# Editing a minibinder against bacterial acyl-CoA thioester hydrolase

Target sequence: MTDTSTDLPGLDDFPARSRDKLRYGDTDRQGHVNNAVFSTLLETGRVELLYPGDGTTMSDEGAAWVIVRIELDLVGEITWPGSVDIGTRVAKVGRSSVTMQQGLFQDGRAVARATTVIVQMDDKTRGSRPLSEELAERFRALQG

Starting binder sequence: HHGGELVMRIRFPDGWRIDTYRLDLDNEDPYYHWYLVVIYDKDDNVVRAFRTYGSLQEVLKEVL

A model of the two together, with the target as the first chain:
């Protein structure tokens, strides 16, 4: 009854939020933004969640992340000049994986939606490695 | 069947899509793999297909 509008994520539905300013080099002479910029903006959102800049990382010691799956819906154009808001949330915490959901918004209008699965890999064995409980709890705090 | 695992799907507003399959399932490298990229028009016809090597993020940048 209440909730087809609440099923559509807006920027405020994402607990992690980033903002990036478009560069002139992201555009052609007519102000059309290259599609590669979607990838760059989504990466910024993930990186800011995983490496928040306080000297810590969202990874276990001796491990690294690899992207193993991407679903991307391009739903609107990005225009220059301006900025893009990036929402990032954790949708699922698996045994060795994290599923992230992201939205890109310009002036409140959704321009892309993405789902990305990352897997924690052990640097020495080069295989997947279960998340420590401490790390898993940190990701669960970012579910939204 | 493409013989690989579907690992990326990009949908465009005009109904086109790009599917990417990982081909080298026995490769133990965690980061760099061979992929098959398949581009479909809005009617599910294959317009183009090609192989490429890299990380999945690099493939995403290549096909956008």
């Amino acid at each position: 009854m209440t909730d087809t509008s609440t099923d559509l994520p807006g920027l405020d539905d994402f607990p992690a939020r980033s903002r990036d300013k478009l560069r002139y080099g992201d555009t052609d002479r007519q102000g059309h933004v290259n599609n590669a910029v979607f990838s760059t903006l989504l990466e910024t959102g993930r990186v800011e969640l995983l490496y928040p800049g306080d000297g810590t990382t969202m990874s276990d010691e001796g491990a690294a992340w690899v992207i193993v799956r991407i679903e991307l819906d391009l739903v609107g154009e990005i225009t220059w000049p301006g900025s893009v808001d990036i929402g990032t949330r954790v949708a699922k915490v698996g045994r060795s994986s994290v599923t992230m959901q992201q939205g890109l918004f310009q002036d409140g209008r959704a321009v892309a939606r993405a789902t990305t699965v990352i897997v924690q890999m052990d640097d020495k064995t080069r295989g997947s490695r279960p998340l420590s409980e401490e790390l898993a709890e940190r990701f669960r705090a970012l579910q939204g | 069947h493409h013989g690989g695992e579907l690992v990326m799907r990009i949908r465009f507003p005009d109904g086109w899509r790009i599917d990417t399959y990982r081909l080298d399932l026995d490769n133990e490298d965690p980061y760099y793999h061979w992929y098959l990229v398949v581009i479909y028009d809005k009617d599910d016809n294959v317009v183009r297909a090609f192989r490429t090597y890299g990380s999945l993020q690099e493939v995403l940048k290549e096909v956008l």

Every structure and effect described here was predicted by computation, not measured.

## 1. M8F/Y31D

M8F/Y31D in the binder, compared with the starting parent sequence, produced looser predicted binding. F8 lay against target I70 as methionine had, but D31 gave up tyrosine's contact with target V66, and neighboring binder D29 lost its salt bridge to target R126. A carboxylate probably suited this nonpolar patch poorly, although the edits were not tested separately.

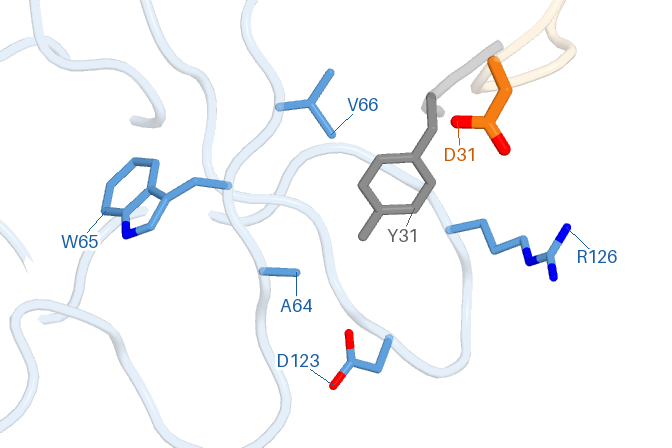
Y31D near target A64, W65, V66, D123 and R126, with the old side chain gray, the new one orange and target residues blue. Here and below, any dashes link polar atoms that lie close in one sampled model; some don't hold up in repeat predictions, and the text doesn't count them.

## 2. L56N/L64E

Modelling suggested that L56N/L64E greatly hindered recognition of the target. L56, on the binder's helix, had rested against target I67 through I70, whereas N56 only hydrogen-bonded to the I67 backbone. The binder's terminal L64 had touched target N35, A36, S39 and L72, while E64 found no steady partner. Lost hydrophobic packing at either or both sites was the likely cost.

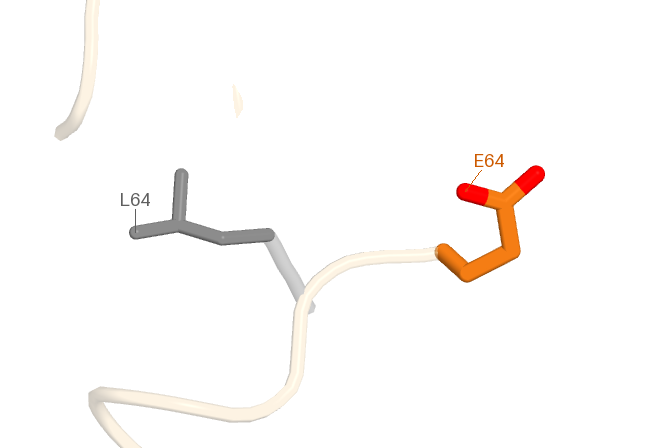
L64E, with the old binder laid onto the new pose and no target residue close enough to draw.

## 3. L6Y/L64Q

L6Y/L64Q was predicted to be strongly affinity-lowering. Binder L6 had only grazed target R69, while Y6 packed against it and hydrogen-bonded to both R69 and E71. Q64 touched target A36 and hydrogen-bonded to S39 but lost N35 and L72. The new hydrogen bonds apparently could not replace leucine's nonpolar contacts.

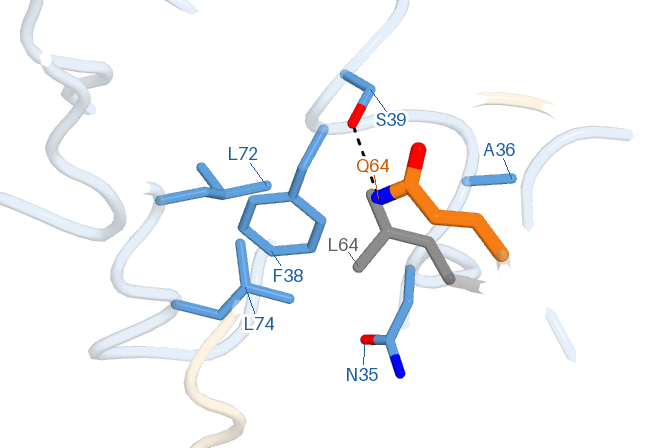
L64Q among target N35, A36, F38, S39, L72 and L74.

## 4. R11Q/L64F

Against the parent sequence, R11Q/L64F was predicted to make a poorer binder. Q11 kept the backbone hydrogen bonds to target L72 and L74 but lost the salt bridge to D73. F64 retained most of leucine's contacts, exchanging target S39 for L74. Either the missing charge or the bulkier ring could have been responsible.

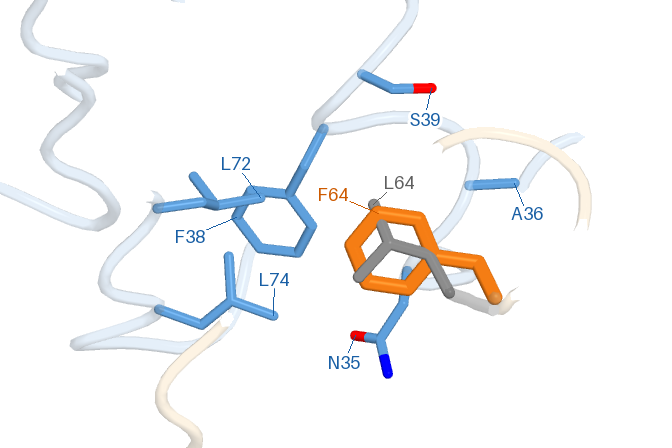
L64F among target N35, A36, F38, S39, L72 and L74.

## 5. L6V/Q57K

Introducing L6V/Q57K sharply lowered predicted binding. Binder L6 had been at the fringe of target R69, and Q57 had hydrogen-bonded to target R46. The edited binder could not be placed reliably, so its contacts were unknown. Repulsion between lysine and R46 was plausible but remained a guess.

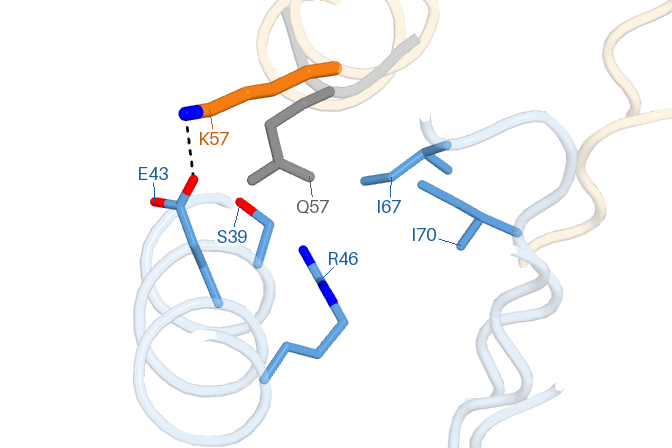
Q57K with target S39, E43, R46, I67 and I70.

## 6. V7F/R9G

V7F/R9G was a large loss for computed binding. Both positions had paired the binder's first strand with a target strand, through backbone hydrogen bonds from V7 to target I70 and from R9 to target I70 and L72. No trustworthy arrangement emerged for the new complex. Flexible glycine may have loosened the strand, or phenylalanine may have crowded it.

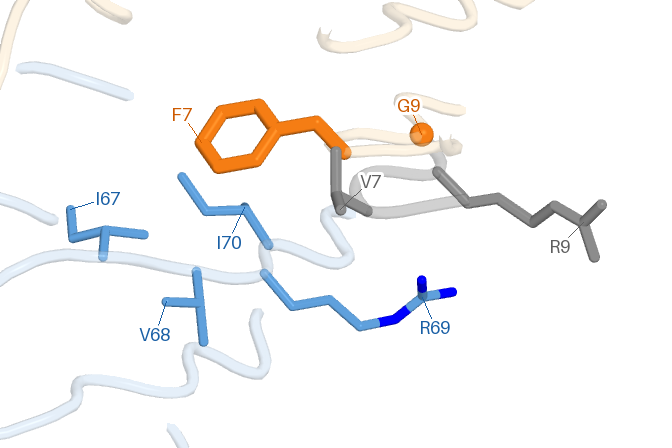
V7F/R9G with target I67, V68, R69 and I70.

## 7. P13I/L36V

Compared with the parent sequence, P13I/L36V produced tighter predicted binding. Binder P13 had leaned on target L74, whereas I13 made a backbone hydrogen bond to it and packed against target V75 and G76. Unlike proline, isoleucine has a backbone NH to donate, which probably let the strand pairing extend. Binder position 36 made no steady target contact before or after, though an indirect contribution remained possible. This design became the parent sequence.

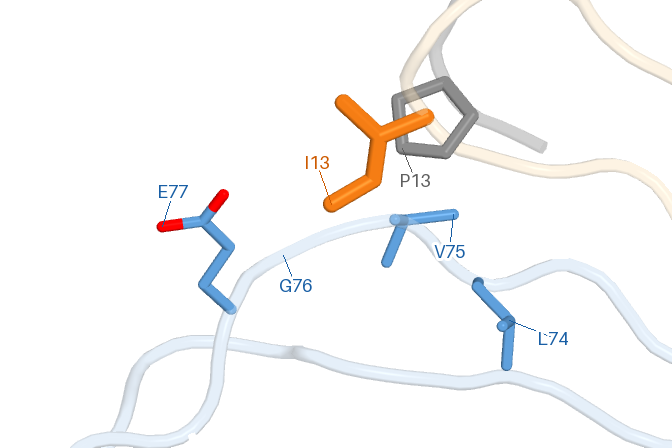
P13I beside target L74, V75, G76 and E77.

## 8. R11I/Q57T

The model suggested that R11I/Q57T hindered recognition, so neither edit was kept. I11 preserved the backbone pairing but lost arginine's packing and salt bridge with target D73. Binder Q57 had hydrogen-bonded to target S39 and R46, while the shorter T57 merely brushed I67. Either loss of polar contact could have mattered.

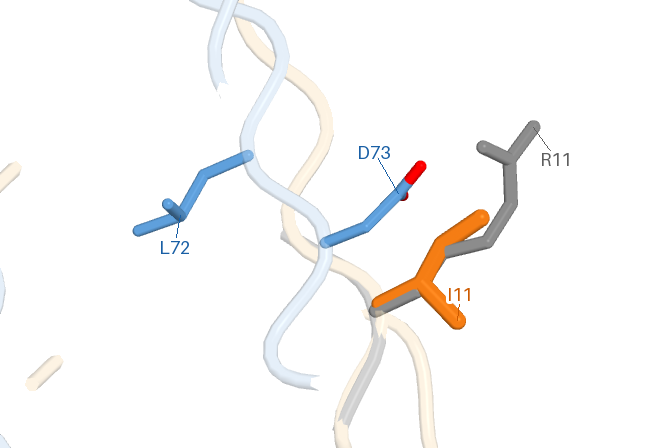
R11I beside target L72 and D73.

## 9. R22L/A49K

R22L/A49K was computed to be affinity-enhancing. These positions, on the binder's second and fourth strands, had no lasting contact with the target before or after. Binder L64 regained a contact with target A36 that had disappeared in design 7, but the contacts did not really explain the gain. Both edits joined P13I/L36V in the parent sequence.

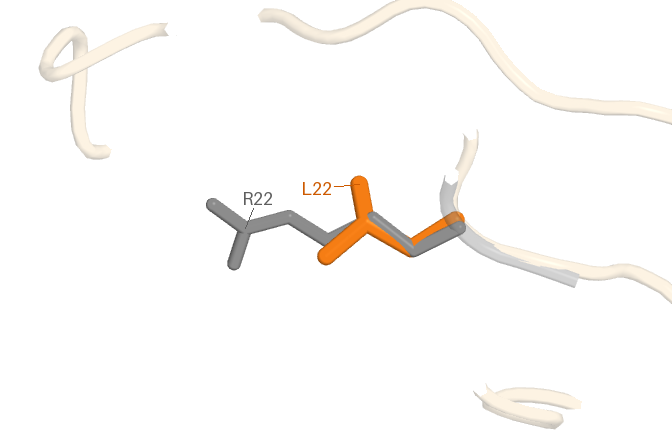
R22L, with no target residue near enough to draw.

## 10. E28P/Q57L

Against the new parent sequence, E28P/Q57L was predicted to leave binding about unchanged, and it was not adopted. Binder loop position 28 only skimmed target R126 with either residue. L57 replaced the hydrogen bond to target R46 with packing against I67, perhaps an even trade of polar for nonpolar contact.

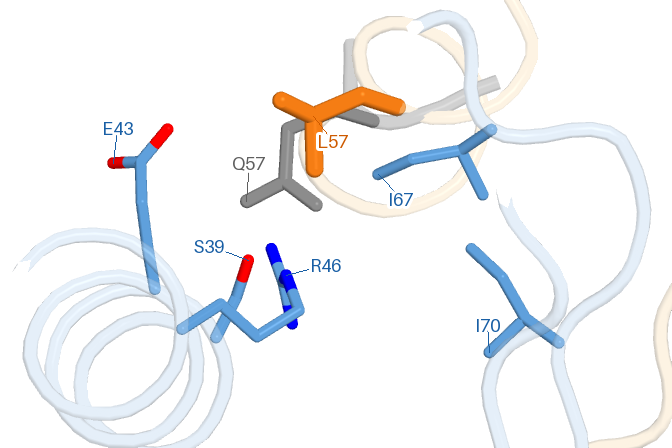
Q57L near target S39, E43, R46, I67 and I70.

## 11. F12L/Q57L

Introducing F12L/Q57L left predicted binding essentially intact, and the parent sequence stayed. L12 covered target L74 as phenylalanine had, and L57 again traded target R46 for I67. Binder I13 exchanged its backbone hydrogen bond to target L74 for packing, suggesting that this bond was not the whole explanation for design 7.

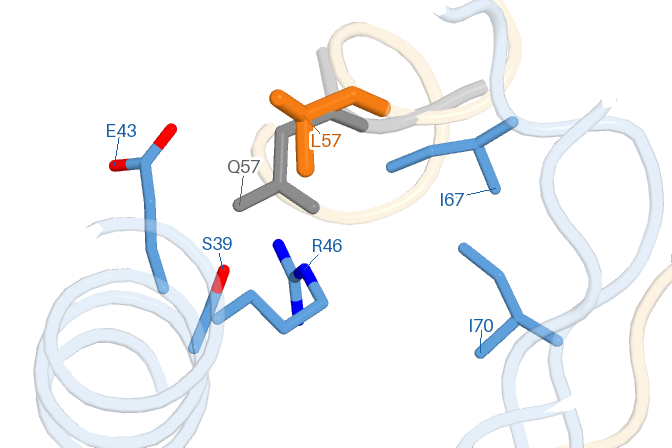
Q57L with target S39, E43, R46, I67 and I70 around it.

## 12. Q57L/L60A

Q57L/L60A was roughly binding-neutral in the prediction and was set aside. Binder L60 had sat against target S39 and I70, whereas the small A60 scarcely reached I70. L57 once more lay on target I67. Either position 60 contributed less than its contacts implied, or the leucine one helical turn away compensated.

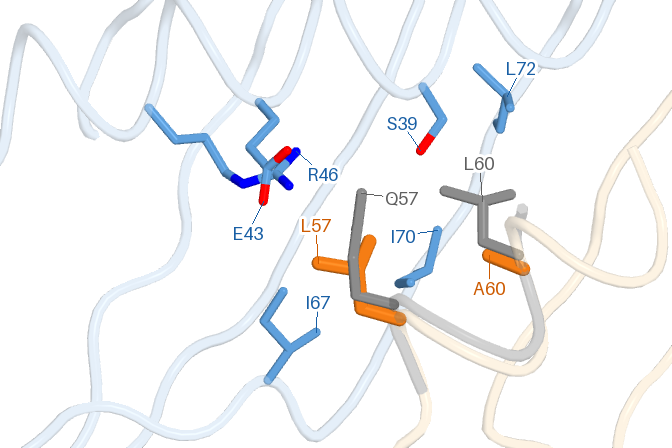
Q57L/L60A near target S39, E43, R46, I67, I70 and L72.

## 13. H2Y/F12L

H2Y/F12L produced modelled binding about equivalent to that of the parent sequence, which was retained. Neither histidine nor tyrosine at binder position 2 engaged the target steadily. L12 again maintained the contact with target L74, so an aromatic ring seemed unnecessary there.

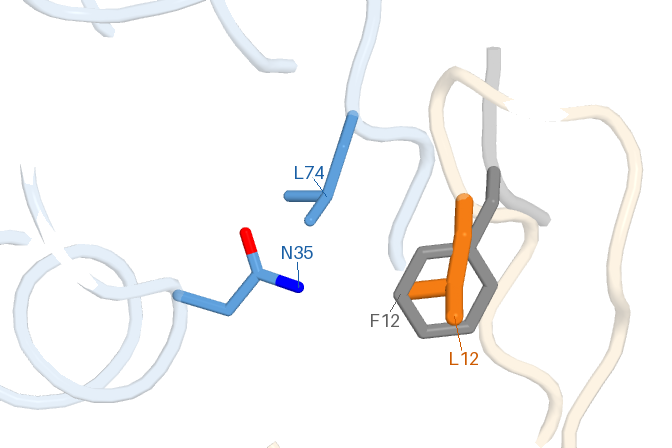
F12L beside target N35 and L74.

## 14. F12H/P30I

Modelling suggested that F12H/P30I had little effect on recognition, and it was not carried forward. H12 still touched target L74. Binder P30 had rested on target M121 and R126, while I30 reached V66, V119, M121, G127 and S128 and formed a backbone hydrogen bond with R126. Binder Q57, however, lost its bond to target R46. The broader footprint brought no evident net benefit.

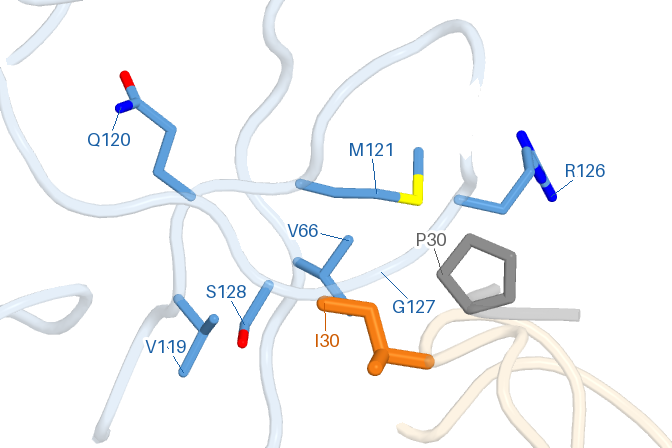
P30I among target V66, V119, Q120, M121, R126, G127 and S128.

## 15. R9F/R11N

R9F/R11N was predicted to be affinity-preserving, and the parent sequence remained. Both positions kept their backbone hydrogen bonds, and F9 added packing against target E71. N11 replaced the salt bridge to target D73 with a hydrogen bond and packing. Thus a positive charge at binder position 11 appeared dispensable, at least alongside F9.

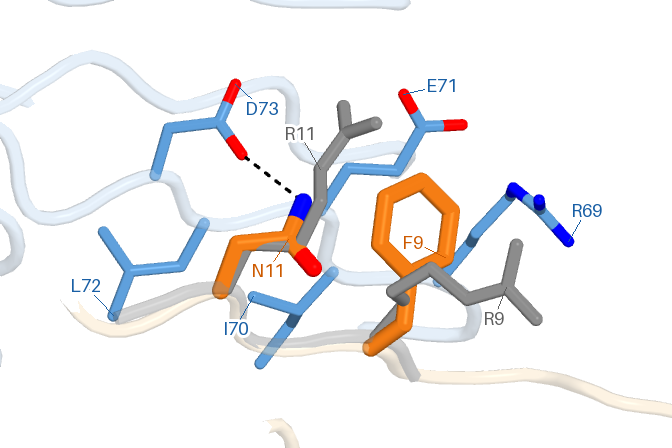
R9F/R11N along target R69, I70, E71, L72 and D73.

## 16. L6M/M8L

L6M/M8L was predicted to leave the binder much as it was, and neither edit was kept. M6 retained the backbone hydrogen bond to target R69, and L8 took over methionine's contact with target I70, as might be expected of similarly sized nonpolar residues. Binder I13 lost its backbone bond to target L74, again without apparent cost.

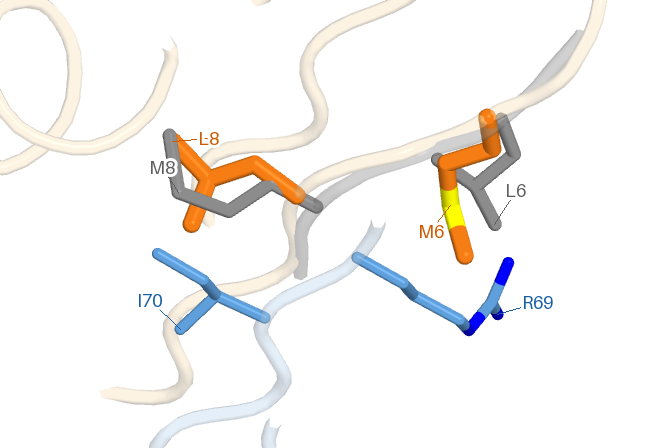
L6M/M8L beside target R69 and I70.

## 17. Y31I/Q57L

Introducing Y31I/Q57L left computed binding about level with the parent sequence, which stood. I31 lost tyrosine's contact with target R126 but still met V66, and L57 again moved from target R46 to I67. Set beside the aspartate of design 1, this suggested that nonpolar contact with V66 mattered more than the ring itself.

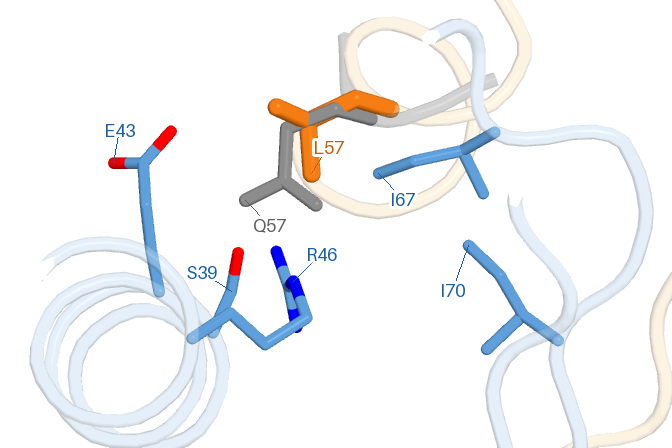
Q57L alongside target S39, E43, R46, I67 and I70.

## The resulting binder and what the target wanted

The best binder overall was design 9, carrying P13I/R22L/L36V/A49K. It was predicted to bind far better than the starting sequence, with a confidently modelled interface.

Final binder sequence: HHGGELVMRIRFIDGWRIDTYLLDLDNEDPYYHWYVVVIYDKDDNVVRKFRTYGSLQEVLKEVL

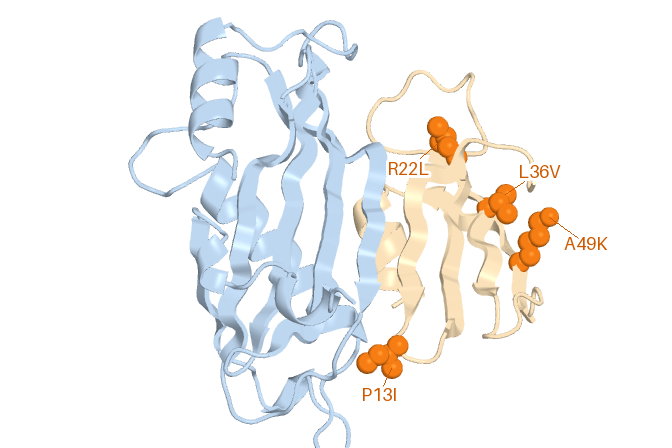
The whole final complex, with the target pale blue, the binder pale orange and the side chains that differ from the start as orange spheres.

The predictions favored a binder strand whose backbone, at positions 7, 9 and 11, paired with target I70, L72 and L74. Nonpolar side chains at binder positions 8 and 10 covered target I70 and L72, while position 12 accepted phenylalanine, leucine or histidine. Position 11 fared best with a side chain that bonded to target D73. Isoleucine at 13 was favored together with V36, as was the pair L22 and K49 away from the interface.

Around that strand, the predictions favored leucine at binder positions 56 and 64 and a side chain at 31 able to pack against target V66. Position 57 accepted glutamine facing target R46 or leucine facing target I67.

Designs predicted to bind worse included those with polar residues at binder position 56 or 64, phenylalanine at 64, aspartate at 31, glutamine or isoleucine at 11, lysine or threonine at 57, or V7F/R9G in the pairing strand. These were the choices to avoid, although every edit came with a partner and none could be blamed alone.